Interviewer: A tryptophan beside an arginine on a loop marks this site on a bacterial nucleoside 2-deoxyribosyltransferase. The target reads: MKSIKPPQKVDFAKARNTLFLAGAIDNGAADPWQKQIEEALADRDVTILNPRRDDWDPTWEASTNNKSFVEQVNWELDGMENAETILFYFPANSKAPITLLELGLYGTPQKGVIFCPDAFWRSGNVQIVAKRRGVPLYKDHNEFVEAIIGLFPAAP

The starting design, a helical minibinder, reads: GLYQFLESANLSEEDREFIEMYFEFKYRARMMIEYLEQNGSGLSEESLANIIAMLEEEEEEMYEEFQAILEANGLTEADVYAYFN

The predicted pose of the binder on its target:
Amino acid sequence: MKSIKPPQKVDFAKARNTLFLAGAIDNGAADPWQKQIEEALADRDVTILNPRRDDWDPTWEASTNNKSFVEQVNWELDGMENAETILFYFPANSKAPITLLELGLYGTPQKGVIFCPDAFWRSGNVQIVAKRRGVPLYKDHNEFVEAIIGLFPAAP
Amino acid sequence: GLYQFLESANLSEEDREFIEMYFEFKYRARMMIEYLEQNGSGLSEESLANIIAMLEEEEEEMYEEFQAILEANGLTEADVYAYFN
């Protein structure tokens, strides 16, 4: 497993078995879901595009006047456009309006796989979109993780 | 900016998290629309218009909740934007 984070550029012509992690980025939670996914895939042959920075600055502003924010968002859009697989992570008892829109743009049966428990804010909308488009959806976290592991071969 | 406002405002954890989400949504939605307009989306014009309309509706709903949070805490938008100079 290889993890690539912004602002590191990805050479999509050379990268194989690419996976983009779409979902809300927390404010330094001790055990973020992105880290849990990376740990679950540690022995798989996968290049993970992880938008959650290690050097996250709590004074960072989400604004178009912030060059780091602009760089982050463009990195994420390029990653989703070019990655072979996108997982869409919808935590229970949360709101994730940006992740919903990313699902609308990039959620296809060729690229998408969804974790969305019934307790997610807009779970009904996600379920309908997944069904209409044929995108795999998992309500159980363990089943979701097992499905993601199964998408990638063992590391050499 | 927003961080300084949030440090000064003594909001509940839930209210702080909502305001952070609202501001992030606002800026990301704008950038997403600009990216699609510049690079093409592979979507029909109708599909893209529907996504833009959904973004605008969601932002409006979040804005109403943002205003309610400020009012409940005796704050105004001017108090927030004073930190954005």

How are substitutions judged?

Designer: Each round is compared with the best design so far, using computed structures and outcomes, with nothing measured.

Interviewer: What does Y35H do in the binder's second helix?

Designer: Tyr35 rests on the target's Leu77 and hydrogen-bonds to Asp78. The predicted effect is neutral, so the start stays. Histidine keeps Leu77 and bonds to Glu81 instead, apparently an even trade.

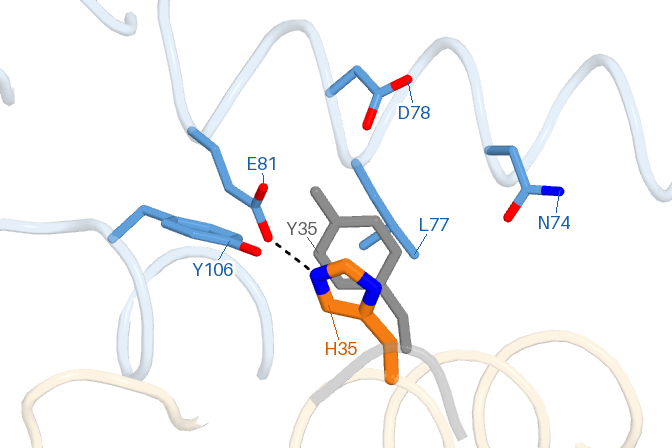
Y35H near the target's Leu77, Asp78 and Glu81, with the old side chain gray, the new one orange and target residues blue. In every panel, a dashed line is a polar contact in that particular model; the text goes by what most predictions agree on, which may be fewer bonds.

Interviewer: And F23L, in the same helix?

Designer: Phe23 only grazes the target's Ala62. It is a predicted loss, with no reliable binding arrangement. So faint a contact doesn't explain that.

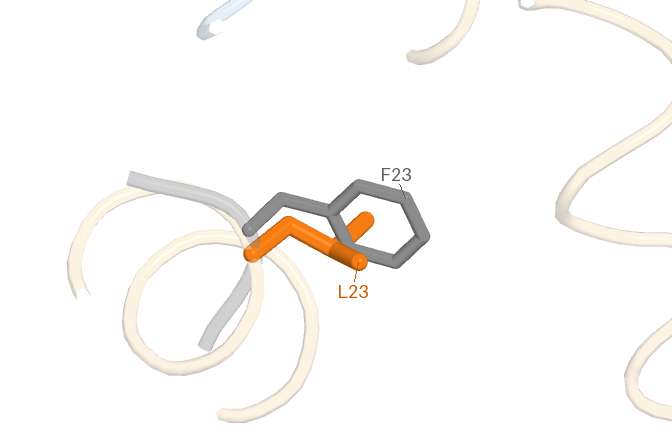
F23L, with no target residue near enough to draw.

Interviewer: What about Q4T, Y35M and L43F together?

Designer: Gln4 in the first helix brushes the target's Glu61, loop residue Leu43 brushes its Leu105, and Tyr35 holds its Leu77 and Asp78. The predicted effect is negative, and the binder's placement becomes uncertain. Methionine cannot replace tyrosine's hydrogen bond, but any of the three could be responsible.

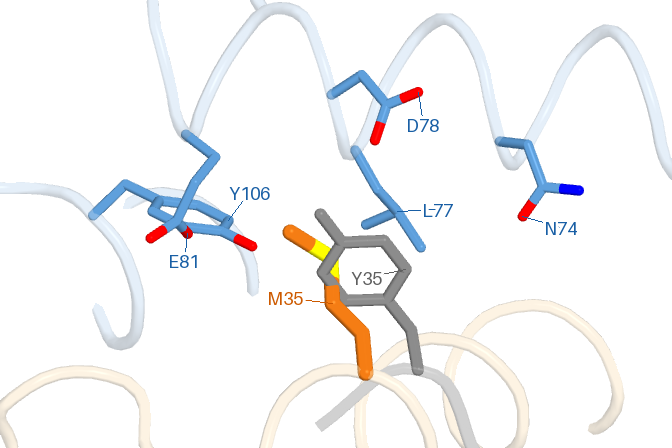
Y35M near the target's Leu77 and Asp78.

Interviewer: Suppose Y35W comes with F18Y and E61D?

Designer: Besides Tyr35's contacts, the binder's Phe18 skims the target's Lys95, and the binder's Glu61, in the third helix, forms a salt bridge with Arg122. This is a predicted loss, without a dependable complex. Tryptophan may be too bulky, or aspartate too short.

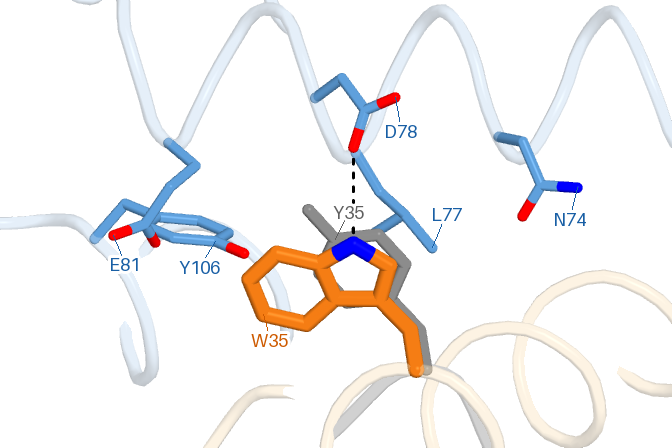
Y35W near the target's Leu77 and Asp78.

Interviewer: How do M21E and Y27E fare?

Designer: In the second helix, Met21 lies against the target's Lys95 and Pro97, and Tyr27 against its Ala62, Ser63 and Phe69. The prediction is essentially unchanged, so neither is kept. The binder's Glu21 finds no steady partner, while its Glu27 retains Ser63 and Phe69, suggesting the ring is dispensable.

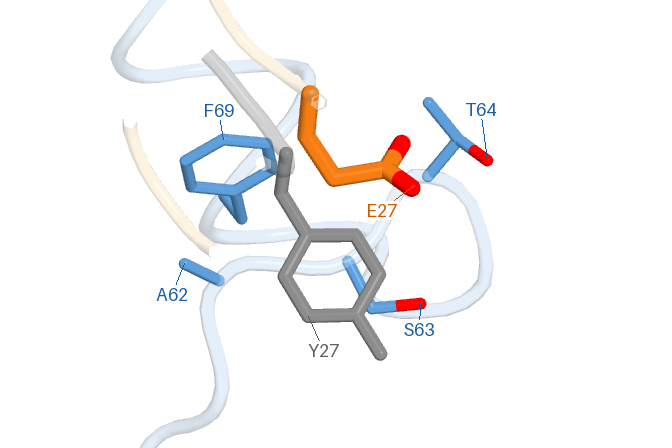
Y27E near the target's Ala62, Ser63 and Phe69.

Interviewer: And Y35H with E20F and I51V?

Designer: Tyr35 still meets the target's Leu77 and Asp78, Glu20 has no steady contact, and third-helix Ile51 touches the target's Leu105. A predicted gain makes this the best design so far. His35 bonds to the target's Glu81, Phe20 grazes its Trp60, and Val51 fits against its Gly104 and Leu105. Since Y35H alone is neutral, the other substitutions probably contribute.

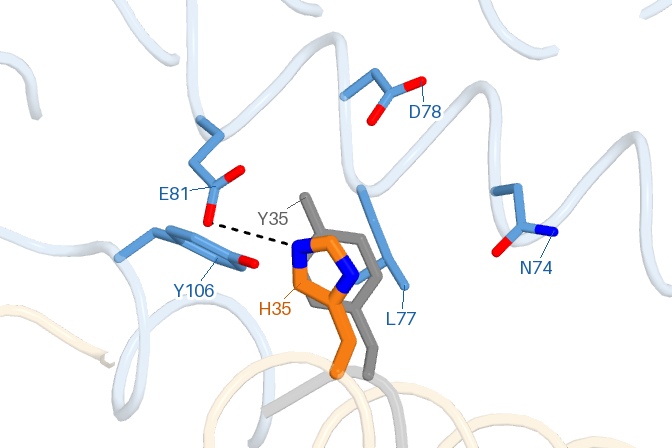
Y35H near the target's Leu77 and Glu81.

Interviewer: What happens when Y27E joins L2V?

Designer: Tyr27 covers the target's Ala62, Ser63 and Phe69; Leu2 touches its Glu61 and bonds to it through the backbone. The predicted effect is positive, and both carry forward. Those contacts largely persist, and the binder's Tyr3 and Gln4 add backbone bonds to that glutamate. The first helix may sit better, though neither substitution is isolated.

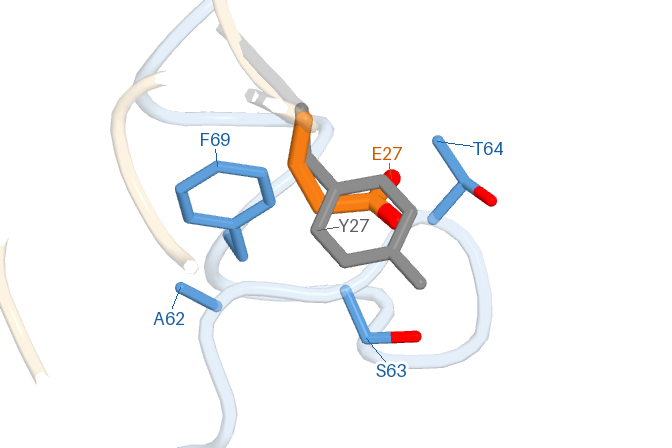
Y27E near the target's Ala62, Ser63 and Phe69.

Interviewer: What of M54F, in the third helix?

Designer: Met54 leans on the target's Leu100. The predicted effect is neutral, so methionine stays. Phenylalanine meets the same leucine, and either hydrophobic side chain seems adequate.

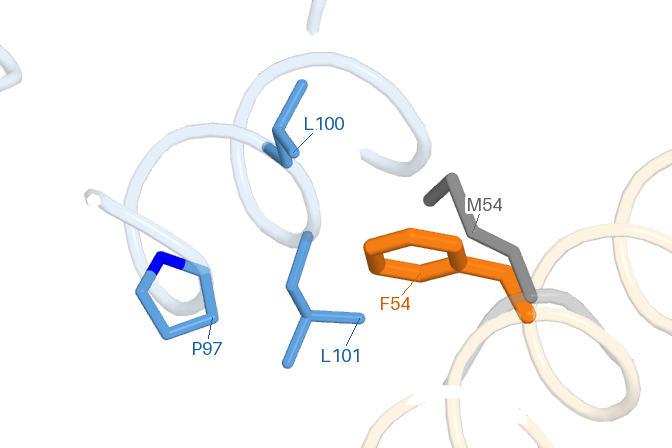
M54F near the target's Leu100.

Interviewer: And R30Y with L43H?

Designer: Second-helix Arg30 hydrogen-bonds to the target's Thr64, and Leu43 now sits against its Leu105. The pair brings a predicted loss. Tyr30 has no stable contact, while His43 keeps that leucine and bonds to its backbone. Losing arginine's bond, or putting a polar ring by a greasy patch, may outweigh the new bond.

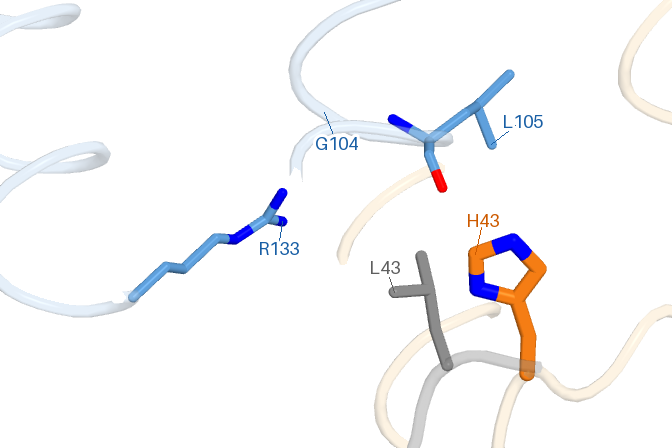
L43H near the target's Gly104 and Leu105.

Interviewer: What does R28S do alone?

Designer: Arg28, midway along the second helix, stretches across the target's Phe69, Val73 and Ile98 and pairs with Glu76. The predicted loss is large, leaving no trustworthy placement. Serine presumably lacks both the reach for that packing and the charge for the salt bridge.

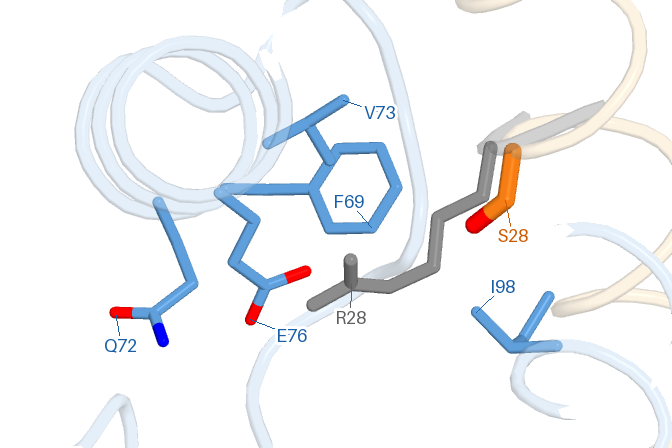
R28S near the target's Phe69, Val73, Glu76 and Ile98.

Interviewer: And R28H, alongside M21L and E27Q?

Designer: Arg28 has those same partners, Met21 touches the target's Lys95 and Pro97, and Glu27 its Ala62, Ser63 and Phe69. The predicted effect is strongly negative, and no convincing complex emerges. Short, mostly uncharged histidine is the likely suspect, though the others may contribute.

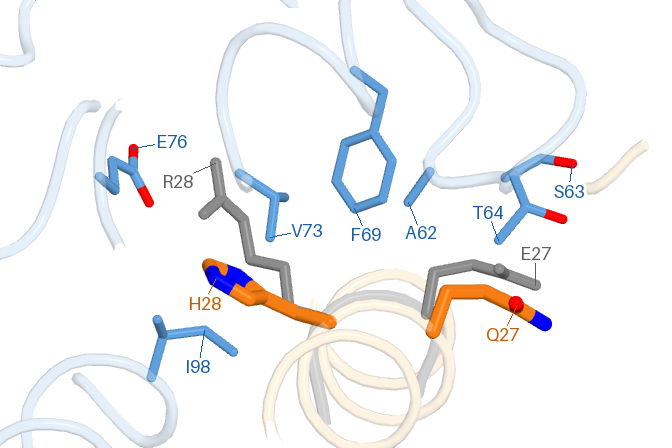
R28H and E27Q near the target's Ala62, Phe69 and Glu76.

Interviewer: How about Y3S with S47E?

Designer: Tyr3 rests on the target's Thr59 and makes a backbone bond to its Glu61; third-helix Ser47 has no regular partner. This predicted gain becomes the best design so far. Ser3 keeps that bond and adds one to the backbone of the target's Trp60, while Glu47 just reaches its Arg133. A small polar residue may suit this loop, but the credit cannot be divided.

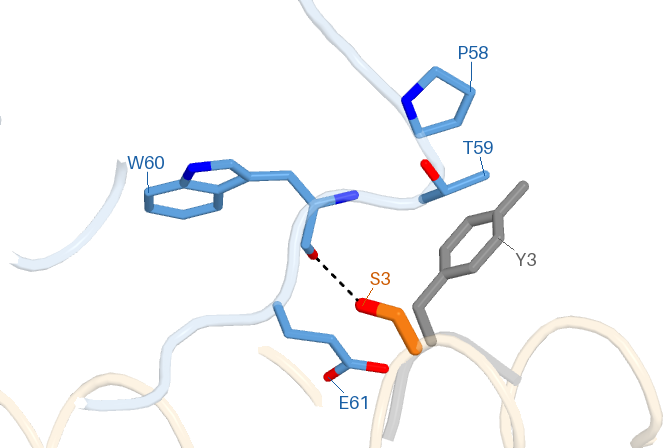
Y3S near the target's Thr59, Trp60 and Glu61.

Interviewer: What about F25L, H35Y and E47A?

Designer: Second-helix Phe25 covers the target's Pro97 and Ile98, His35 meets its Leu77 and Glu81, and Glu47 skims its Arg133. Together they give a predicted loss. Leu25 keeps its partners, Tyr35 returns to the target's Asp78, and Ala47 makes no lasting contact. Tyrosine and histidine tie earlier, so smaller side chains at the other positions may be the cost.

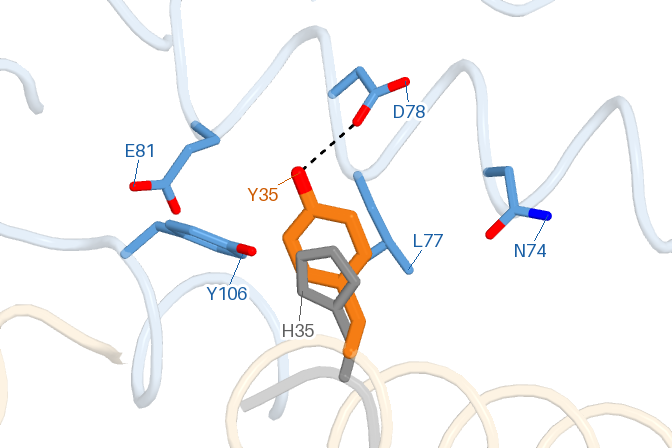
H35Y near the target's Leu77, Asp78 and Glu81.

Interviewer: And E7D with E58K?

Designer: First-helix Glu7 brushes the target's Pro58 and Thr59. Third-helix Glu58 lies on its Trp121 and pairs with Arg122. A large predicted loss follows. Asp7 loses touch, and Lys58 packs against the target's Pro97 and Trp121 but brings positive charge near Arg122. Repulsion is a plausible cause.

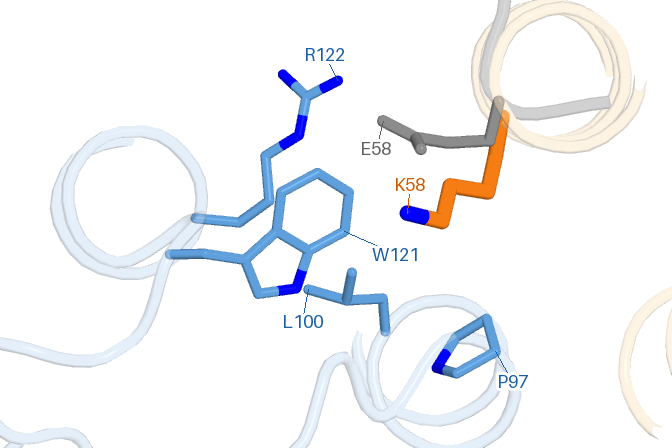
E58K near the target's Pro97, Trp121 and Arg122.

Interviewer: What does G1F do at the binder's tip?

Designer: Gly1 makes a backbone bond to the target's Glu61. The predicted effect is negative. Phenylalanine touches the target's Glu61, Ser63 and Asn65, but that bond disappears, as do the backbone-directed bond from the binder's Ser3 to Trp60 and Gln4's bond. Bulk seems to disturb this network.

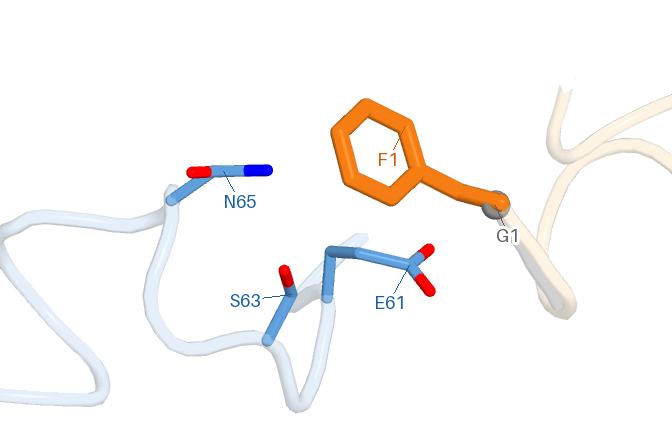
G1F near the target's Glu61, Ser63 and Asn65.

Interviewer: And E27N with R28E?

Designer: Glu27 lies along the target's Ala62, Ser63 and Phe69, while Arg28 bridges to its Glu76 over the hydrophobic patch. The result is a large predicted loss. Asn27 adds a bond to the backbone of the target's Ala62, but Glu28 leaves Phe69 and faces the target's Glu76 and Glu102, which probably repel it.

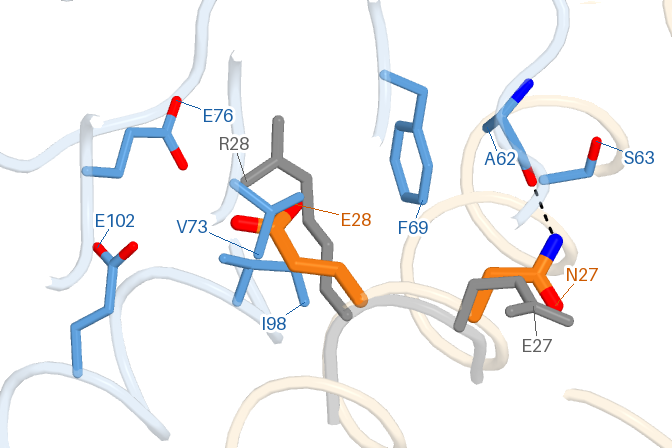
R28E and E27N near the target's Ala62, Glu76 and Glu102.

Interviewer: What about E58M alone?

Designer: Glu58 still engages the target's Trp121 and Arg122. The predicted effect is positive, and methionine is kept. It nestles among the target's Pro97, Leu100, Trp121 and Arg122, while the binder's Glu57 takes up the salt bridge and its Glu65 pairs with Lys95. This spot apparently rewards hydrophobic packing without lysine's charge.

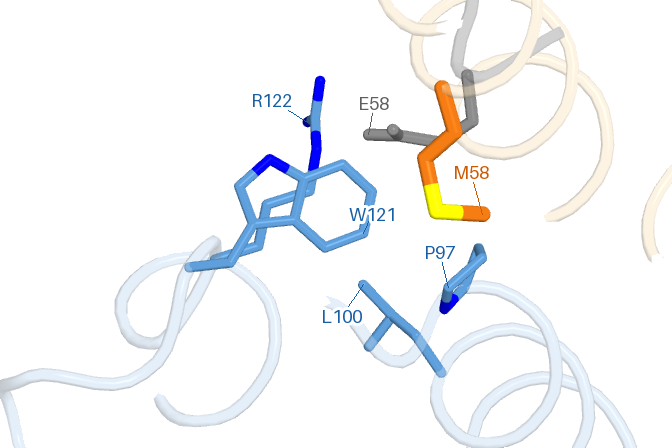
E58M near the target's Pro97, Leu100, Trp121 and Arg122.

Interviewer: And A29S with A53R?

Designer: Second-helix Ala29 grazes the target's Leu101, and third-helix Ala53 has no steady contact. No real change is predicted, and neither is adopted. The contacts stay alike, probably because both positions are peripheral.

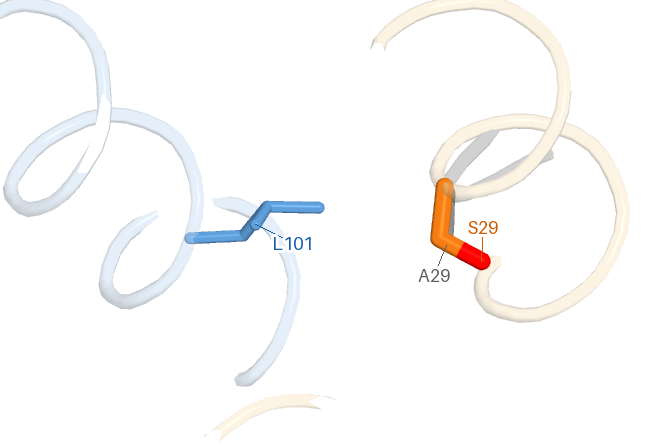
A29S near the target's Leu101.

Interviewer: Which design comes out best overall?

Designer: The one completed by E58M, also carrying L2V, Y3S, E20F, Y27E, Y35H, S47E and I51V. It is a large predicted gain over the start, with a confidently modelled interface: GVSQFLESANLSEEDREFIFMYFEFKERARMMIEHLEQNGSGLSEEELANVIAMLEEMEEEMYEEFQAILEANGLTEADVYAYFN

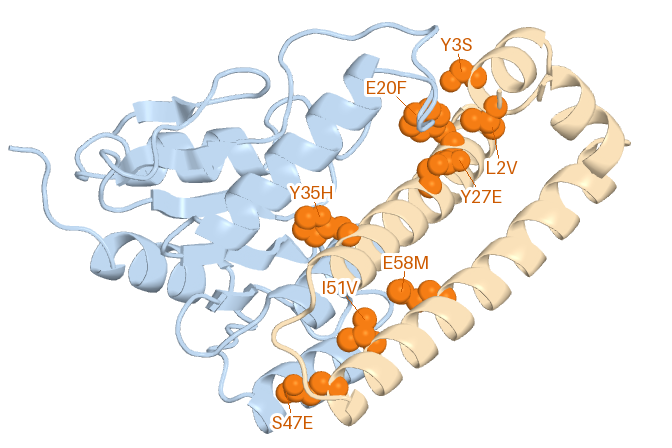
The final complex, target pale blue and binder pale orange, with side chains that differ from the start as orange spheres.

Interviewer: What does this target want from a binder?

Designer: The predictions favor a long, positive side chain at binder position 28, crossing the target's Phe69, Val73 and Ile98 to reach Glu76. Around it, the binder's Phe25, Met31, Met32 and Val51 cover hydrophobic surface, although their individual worth is untested. At binder position 35, histidine or tyrosine can touch the target's Leu77 and bond to a nearby acid.

They also favor methionine at binder position 58 against the target's Trp121, with glutamates at binder positions 57 and 61 meeting Arg122, and small residues at the binder's tip that bond to the loop around the target's Trp60. They disfavor bulk at binder position 1, a short or acidic residue at 28, and positive charge facing the target's Arg122.